# Nanobody substitutions against an Oenococcus oeni isochorismatase family protein

Target, an isochorismatase family protein from Oenococcus oeni (possibly one domain of it): MSEALIVIDMQNGLEDVYQRKQLINNINKRIDQYRSKRKPLVFLQHIDENMPVFSREWSLFDDLHNQATDRYFNKYRPDSFYQTGLESFLKLNKISSIELCGAQTEYCVDTTIRAAFLSGLSNLGSKRWIFHL

Starting nanobody: QVQLVESGGGLVQAGGSLRLSCAASGRSSRILASGWFRQAPGKERDIVAAIQGNEEYTYYADSVKGRFTISRDNAKNTVYLQMNSLKPEDTAVYYCNAEVPKDGTYRKKFSWGQGTQVTVSS

Predicted structure:
Amino acid sequence: MSEALIVIDMQNGLEDVYQRKQLINNINKRIDQYRSKRKPLVFLQHIDENMPVFSREWSLFDDLHNQATDRYFNKYRPDSFYQTGLESFLKLNKISSIELCGAQTEYCVDTTIRAAFLSGLSNLGSKRWIFHL
Amino acid sequence: QVQLVESGGGLVQAGGSLRLSCAASGRSSRILASGWFRQAPGKERDIVAAIQGNEEYTYYADSVKGRFTISRDNAKNTVYLQMNSLKPEDTAVYYCNAEVPKDGTYRKKFSWGQGTQVTVSS
Repeated sequence: MSEALIVIDMQNGLEDVYQRKQLINNINKRIDQYRSKRKPLVFLQHIDENMPVFSREWSLFDDLHNQATDRYFNKYRPDSFYQTGLESFLKLNKISSIELCGAQTEYCVDTTIRAAFLSGLSNLGSKRWIFHL
Repeated sequence: QVQLVESGGGLVQAGGSLRLSCAASGRSSRILASGWFRQAPGKERDIVAAIQGNEEYTYYADSVKGRFTISRDNAKNTVYLQMNSLKPEDTAVYYCNAEVPKDGTYRKKFSWGQGTQVTVSS
């Protein structure tokens, strides 16, 4: 378990995911574990033409275990860390390790970010990464 | 079922002000995210302003920046839109939306209000 869990793009606008229920269930287990330990939970939501700002499609999956007191950031690019408040939040809270999970990963786009932050890659299911910062 | 109740619309002269309210009815957890949208006749519904979470994170369309202010009252589970310096082009039906969990659960409902008419006369 890292110091914070970062949940990326678990939004209603994502279509055609047969494994959606299993993915949500697995991520909810991680959310519940981090919450039970009072560790930060952070949700990133993508905004684009298919998920317009504050639309139904932009909103998080109905059965995801997020709460109003969790931390939220919006992004307009696949790059989840740049030009959001995420880096500032991690620094202010002295967070040196994070777990990333989510519905969608732009592996080639994220390579530079991973190289700057990676100490290893841990796969719990198919869509999970652990970073030391 | 959580319902959103809009109020505060009406007829006002150009340069005037109105305050819209959007209240989540029934027993519910705190609003997660909420926004105000507007639709003029023959046009698409456009976002006006939005607010998310406890961070008071806000968004404003360029056409309303400096004139409109979105805010929330967590104790009343209500979101407000203060509209100042109103112009005839602000004439539209204003809708709120909100993502609201049922009290004591994680299950969320994303809902729209019924709309409230704002008419700005020249």

Nothing was measured in a lab: the structures were predicted, and each effect was judged from the modelled interface.

## Trial 1: L32I/K108D

In the starting nanobody, CDR1 residue L32 lay against target Q67 and A68. CDR3 residue K108 hydrogen-bonded to target N66 and the backbone of target F61, D62 and L64. The variant greatly underperformed the start in silico and was dropped. It could not be placed reliably on the target. Backbone carbonyls suit lysine's positive charge and would probably repel aspartate, although K108D was not tested alone.

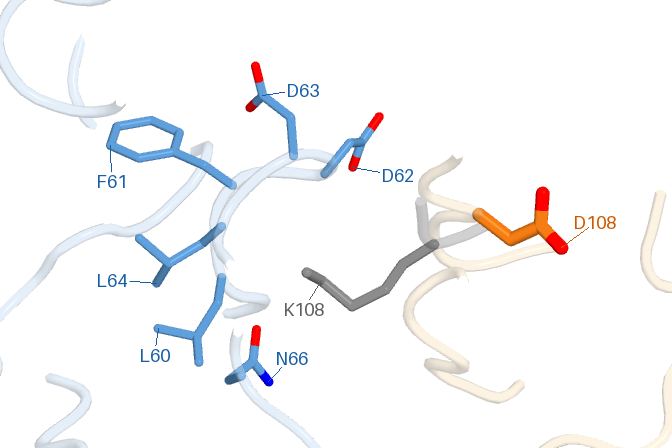
K108D laid onto the starting pose, with the old side chain gray, the new one orange, and target residues including F61, D62, L64 and N66 blue. Only one of the repeated predictions is pictured each time, with dashes for its possible hydrogen bonds; the discussion ignores those that don't recur across predictions.

## Trial 2: P101V

CDR3 residue P101 had no consistent contact with the target. Valine was predicted to strengthen binding, and this variant became the parent. V101 also lacked a consistent contact, but binder R107 gained a salt bridge with target D63, and binder N54 a backbone hydrogen bond with target A68. Removing proline may have let the loop settle differently.

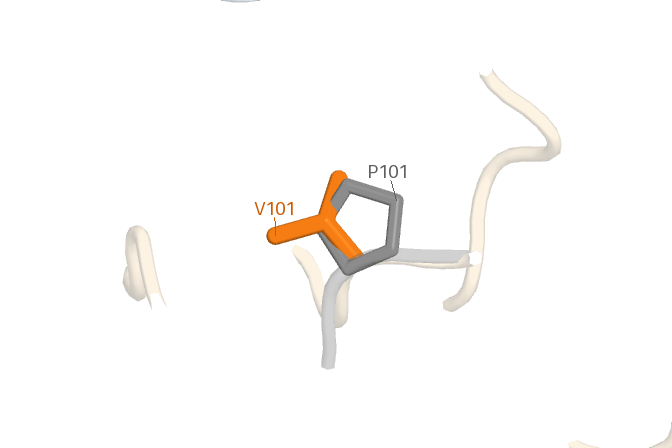
P101V, with no target residue near enough to be drawn.

## Trial 3: Q52E

Q52 in CDR2 hydrogen-bonded to target Q45 and N74 and sat against target F54, W58 and Y72. Predicted binding was far weaker, so the parent stayed. No dependable binding mode emerged. Glutamate keeps glutamine's shape but loses its hydrogen-bond donor, and its charge was probably costly among aromatic rings.

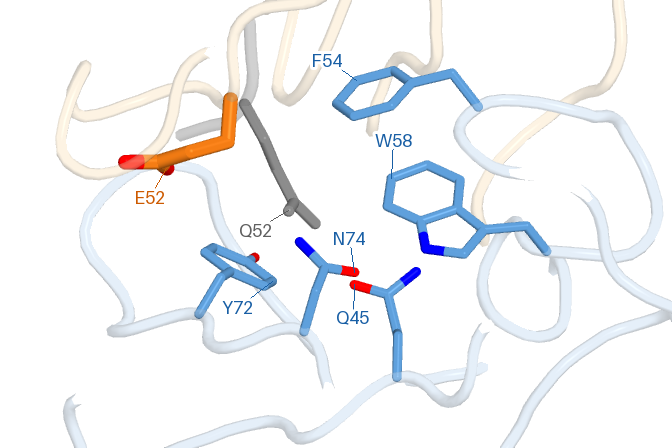
Q52E laid onto the parent's pose, with target Q45, F54, W58, Y72 and N74.

## Trial 4: F110I

The CDR3 ring of F110 rested on target S55 and R56. Isoleucine underperformed the parent in silico and was discarded. It touched only target R56, and binder N97 and E99 lost hydrogen bonds to the target backbone. A flat ring may fit this surface better than a branched chain.

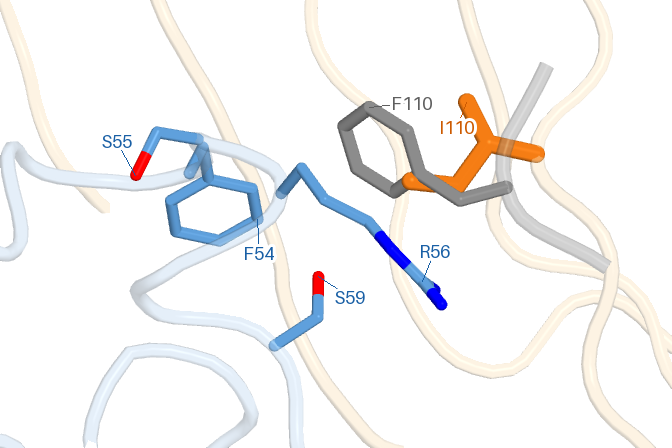
F110I beside target F54, S55, R56 and S59.

## Trial 5: R30S

In the parent, CDR1 residue R30 made no lasting target contact. Predicted binding was stronger with serine, which was kept. S30 only grazed target A68, while binder E99 gained a hydrogen bond to target S59 and binder F110 reached target F54. The benefit was probably indirect.

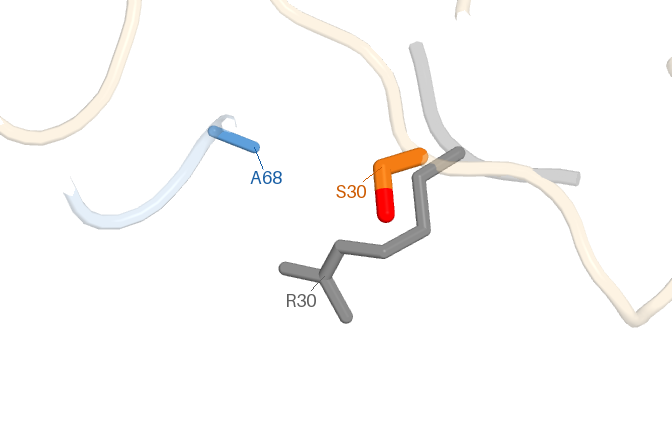
R30S near target A68.

## Trial 6: S30F/S34G

The CDR1 serines S30 and S34 lightly brushed target A68 and F54, respectively. The pair was predicted to weaken binding greatly and was rejected. Neither new residue held a target contact, and binder Q52 lost its hydrogen bond to target N74. Glycine may have loosened the backbone, but the two effects cannot be separated.

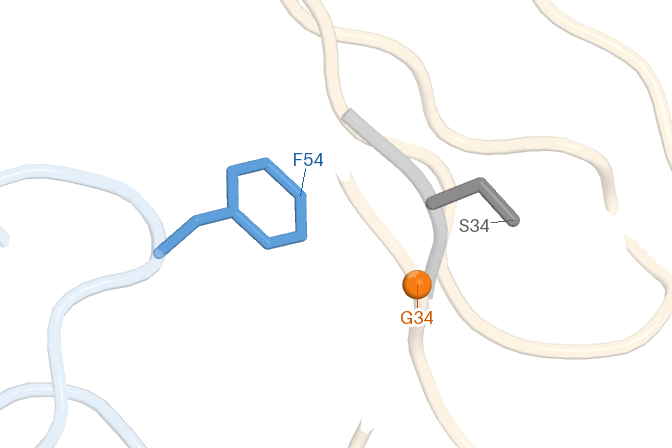
S34G near target F54.

## Trial 7: Y106F/F110W

In CDR3, Y106 contacted target L64 and H65, while F110 covered target F54, S55 and S59. This variant underperformed in silico by a wide margin, leaving the parent in place. F106 met target H65 and Q67, and W110 retained only target S59. Tryptophan may have been too bulky, though the missing tyrosine hydroxyl could also have mattered.

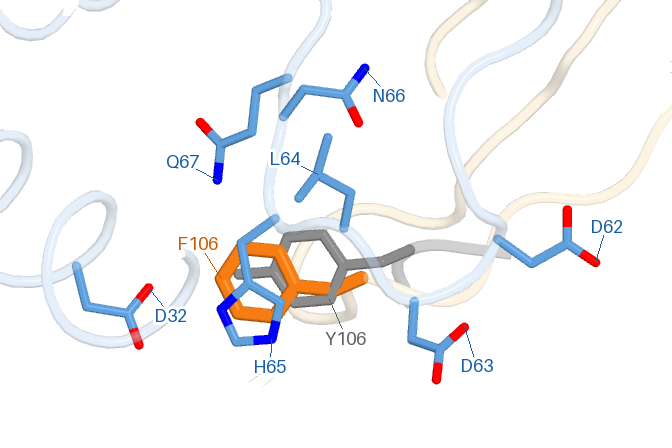
Y106F with target residues including L64, H65 and Q67.

## Trial 8: I31Y

I31 in CDR1 made marginal contact with target A68. Predicted binding was weaker, and tyrosine was not kept. Y31 remained equally peripheral, while binder Y57 and Y59 lost contact with target N74 and V53, respectively. The local contacts do not explain the result.

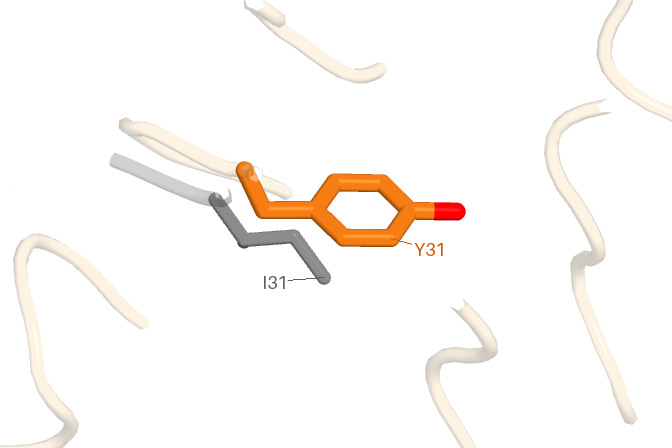
I31Y, with no target residue close enough to show.

## Trial 9: A50L/Q52D

In CDR2, A50 lay against target F54, while Q52 hydrogen-bonded to target Q45 and N74 and touched target W58 and Y72. The substitutions were predicted to weaken binding sharply and were dropped. The complex could not be modelled with confidence. As with Q52E, an acid probably suited this aromatic site poorly, and leucine may have added crowding.

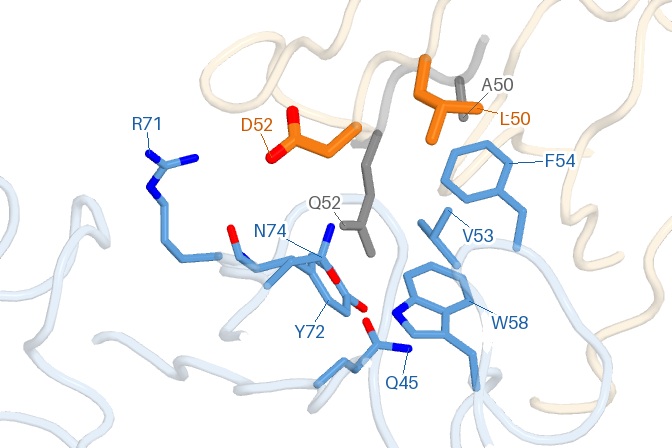
A50L/Q52D with target residues including Q45, F54, W58 and N74.

## Trial 10: Y106P

CDR3 residue Y106 leaned on target L64 and H65. Proline underperformed in silico, so tyrosine stayed. P106 kept only target H65, and binder F110 lost target F54. Proline's smaller surface or constrained backbone may have disturbed the loop's fit.

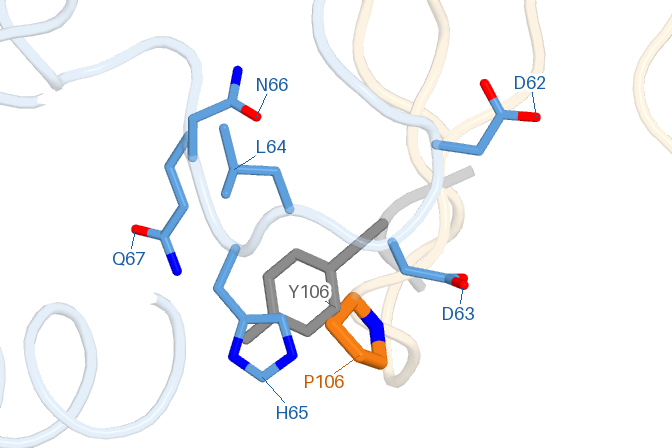
Y106P beside the target stretch from D62 to Q67.

## Trial 11: A33I

The methyl group of CDR1 residue A33 touched target F54. With isoleucine, predicted binding was much weaker, and the parent was retained. I33 reached both target F54 and W58, but framework residue I47 of the binder lost target V53, and binder Q52 lost its hydrogen bond to target N74. The added bulk probably displaced neighbouring contacts.

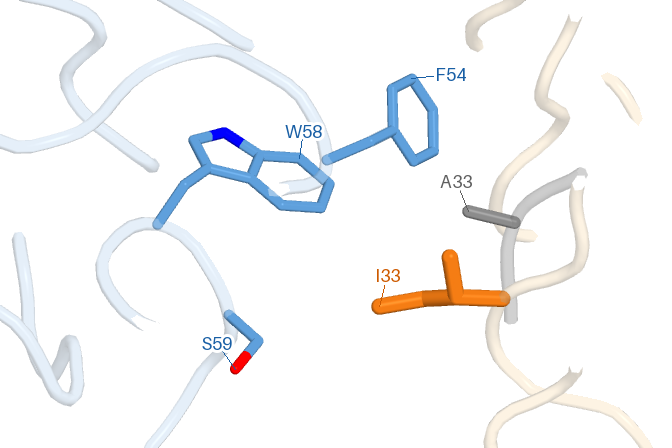
A33I with target F54, W58 and S59.

## Trial 12: Y57F/E99Y

Y57 in CDR2 rested on target N74, and E99 in CDR3 hydrogen-bonded to target S59. The pair outperformed the parent in silico and was carried forward. F57 contacted target I47, V53 and N74. Y99 lay against target F54, W58 and S59 and hydrogen-bonded to the backbone of target L60. Broader nonpolar contact plausibly outweighed the loss of binder Q52's hydrogen bond to target Q45, though neither substitution was tested separately.

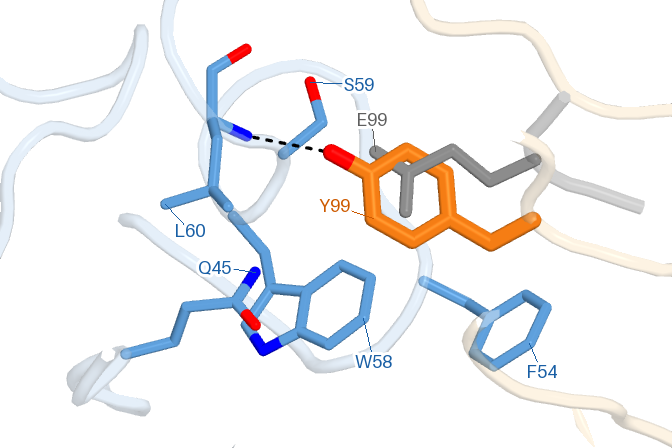
E99Y with target Q45, F54, W58, S59 and L60.

## Trial 13: V101I/F110R

In CDR3, V101 skimmed target N66, Q67 and A68, while F110 spanned target F54, S55, W58 and S59. Predicted binding weakened, and both substitutions were discarded. I101 settled against target Q67, and R110 traded the ring's packing for a hydrogen bond to the backbone of target F54. Binder Y99 and K108 also lost hydrogen bonding to the backbone at target L60 and F61, respectively. Losing the ring is a plausible but unisolated cause.

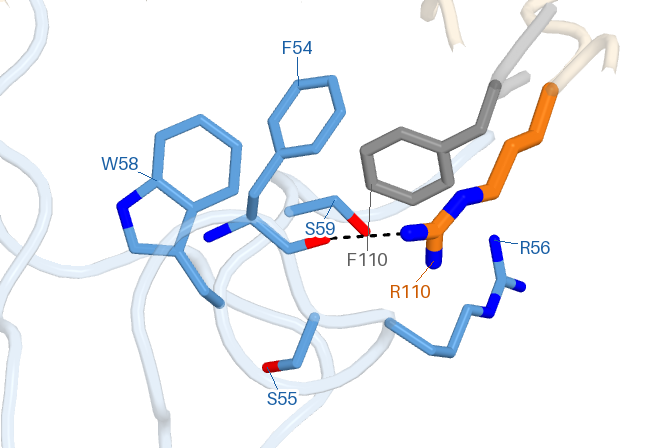
F110R with target F54, S55, R56, W58 and S59.

## Trial 14: S29N/F110H

CDR1 residue S29 just reached target A68, and CDR3 residue F110 still covered target F54, S55, W58 and S59. The variant performed about the same in silico and did not replace the parent. N29 stayed marginal, H110 contacted target F54, and binder Y99 gained a hydrogen bond to target S59. Histidine's flat ring may partly stand in for phenylalanine.

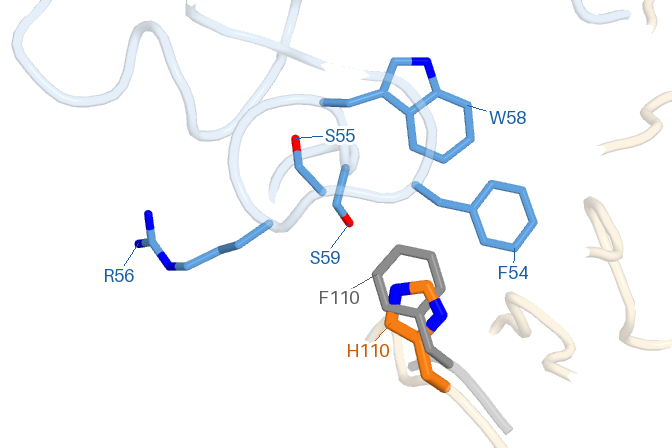
F110H beside target F54, S55, R56, W58 and S59.

## Trial 15: E56Y

E56 in CDR2 formed a salt bridge with target R71. Predicted binding was essentially unchanged, and glutamate was retained. Y56 only brushed target R71, suggesting that the salt bridge contributed little, as is common for charge pairs exposed to water.

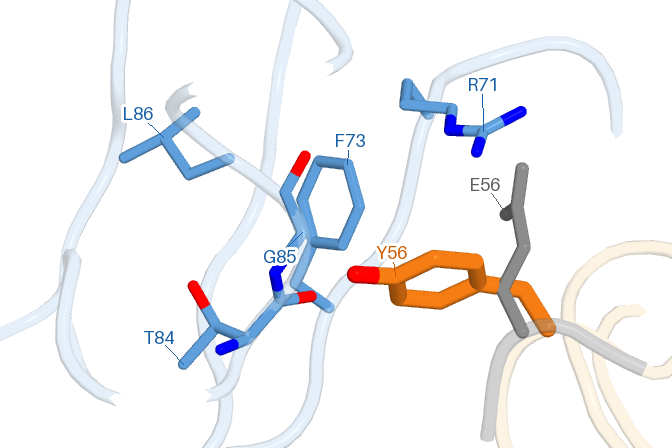
E56Y with target residues including R71 and F73.

## Trial 16: L32I/S34V

In CDR1, L32 contacted target A68 and Y72, and S34 grazed target F54. The pair was predicted to strengthen binding and was kept. I32 and V34 made the same contacts as before, leaving the gain unexplained. These β-branched residues may have steadied the local backbone. The tolerance of L32I here also points toward K108D as the problem in trial 1, although the parents differed.

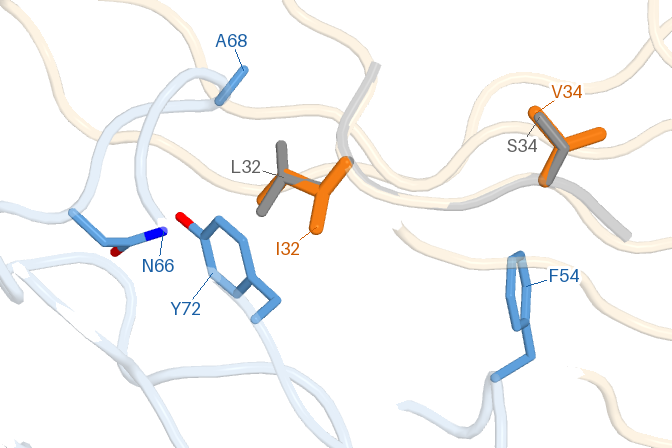
L32I/S34V with target F54, N66, A68 and Y72.

## Final design: R30S/L32I/S34V/Y57F/E99Y/P101V

The trial 16 variant was the best overall. It far outperformed the start in silico, and its interface was modelled with confidence.

Final sequence: QVQLVESGGGLVQAGGSLRLSCAASGRSSSIIAVGWFRQAPGKERDIVAAIQGNEEFTYYADSVKGRFTISRDNAKNTVYLQMNSLKPEDTAVYYCNAYVVKDGTYRKKFSWGQGTQVTVSS

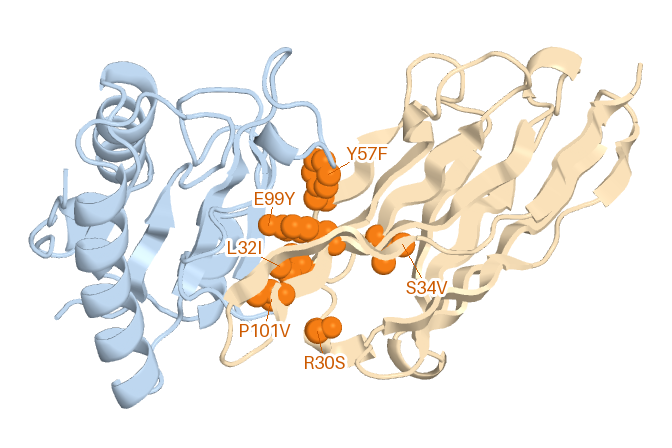
The final complex, with the target pale blue, the binder pale orange, and side chains that differ from the start as orange spheres.

## What the predictions favor

The predictions favor nonpolar coverage of target V53, F54 and W58. Binder F37, F57, Y59, Y99 and F110 supplied aromatic rings there, alongside small residues at A33 and A50. Position 110 appears to suit a flat ring of moderate size. Among the binder's polar contacts, the predictions favor neutral Q52 facing target N74, and probably positive K108 against the backbone of target F61, D62 and L64. Elsewhere on the binder, they favor serine at 30, valine at 101, tyrosine at 106 and the I32/V34 pair.

They argue against an acid at binder position 52, added bulk at 33, tyrosine at 31, proline at 106 and isoleucine at 110. Aspartate at 108, glycine at 34, and tryptophan or arginine at 110 also look unfavorable, although each was tested only alongside another substitution.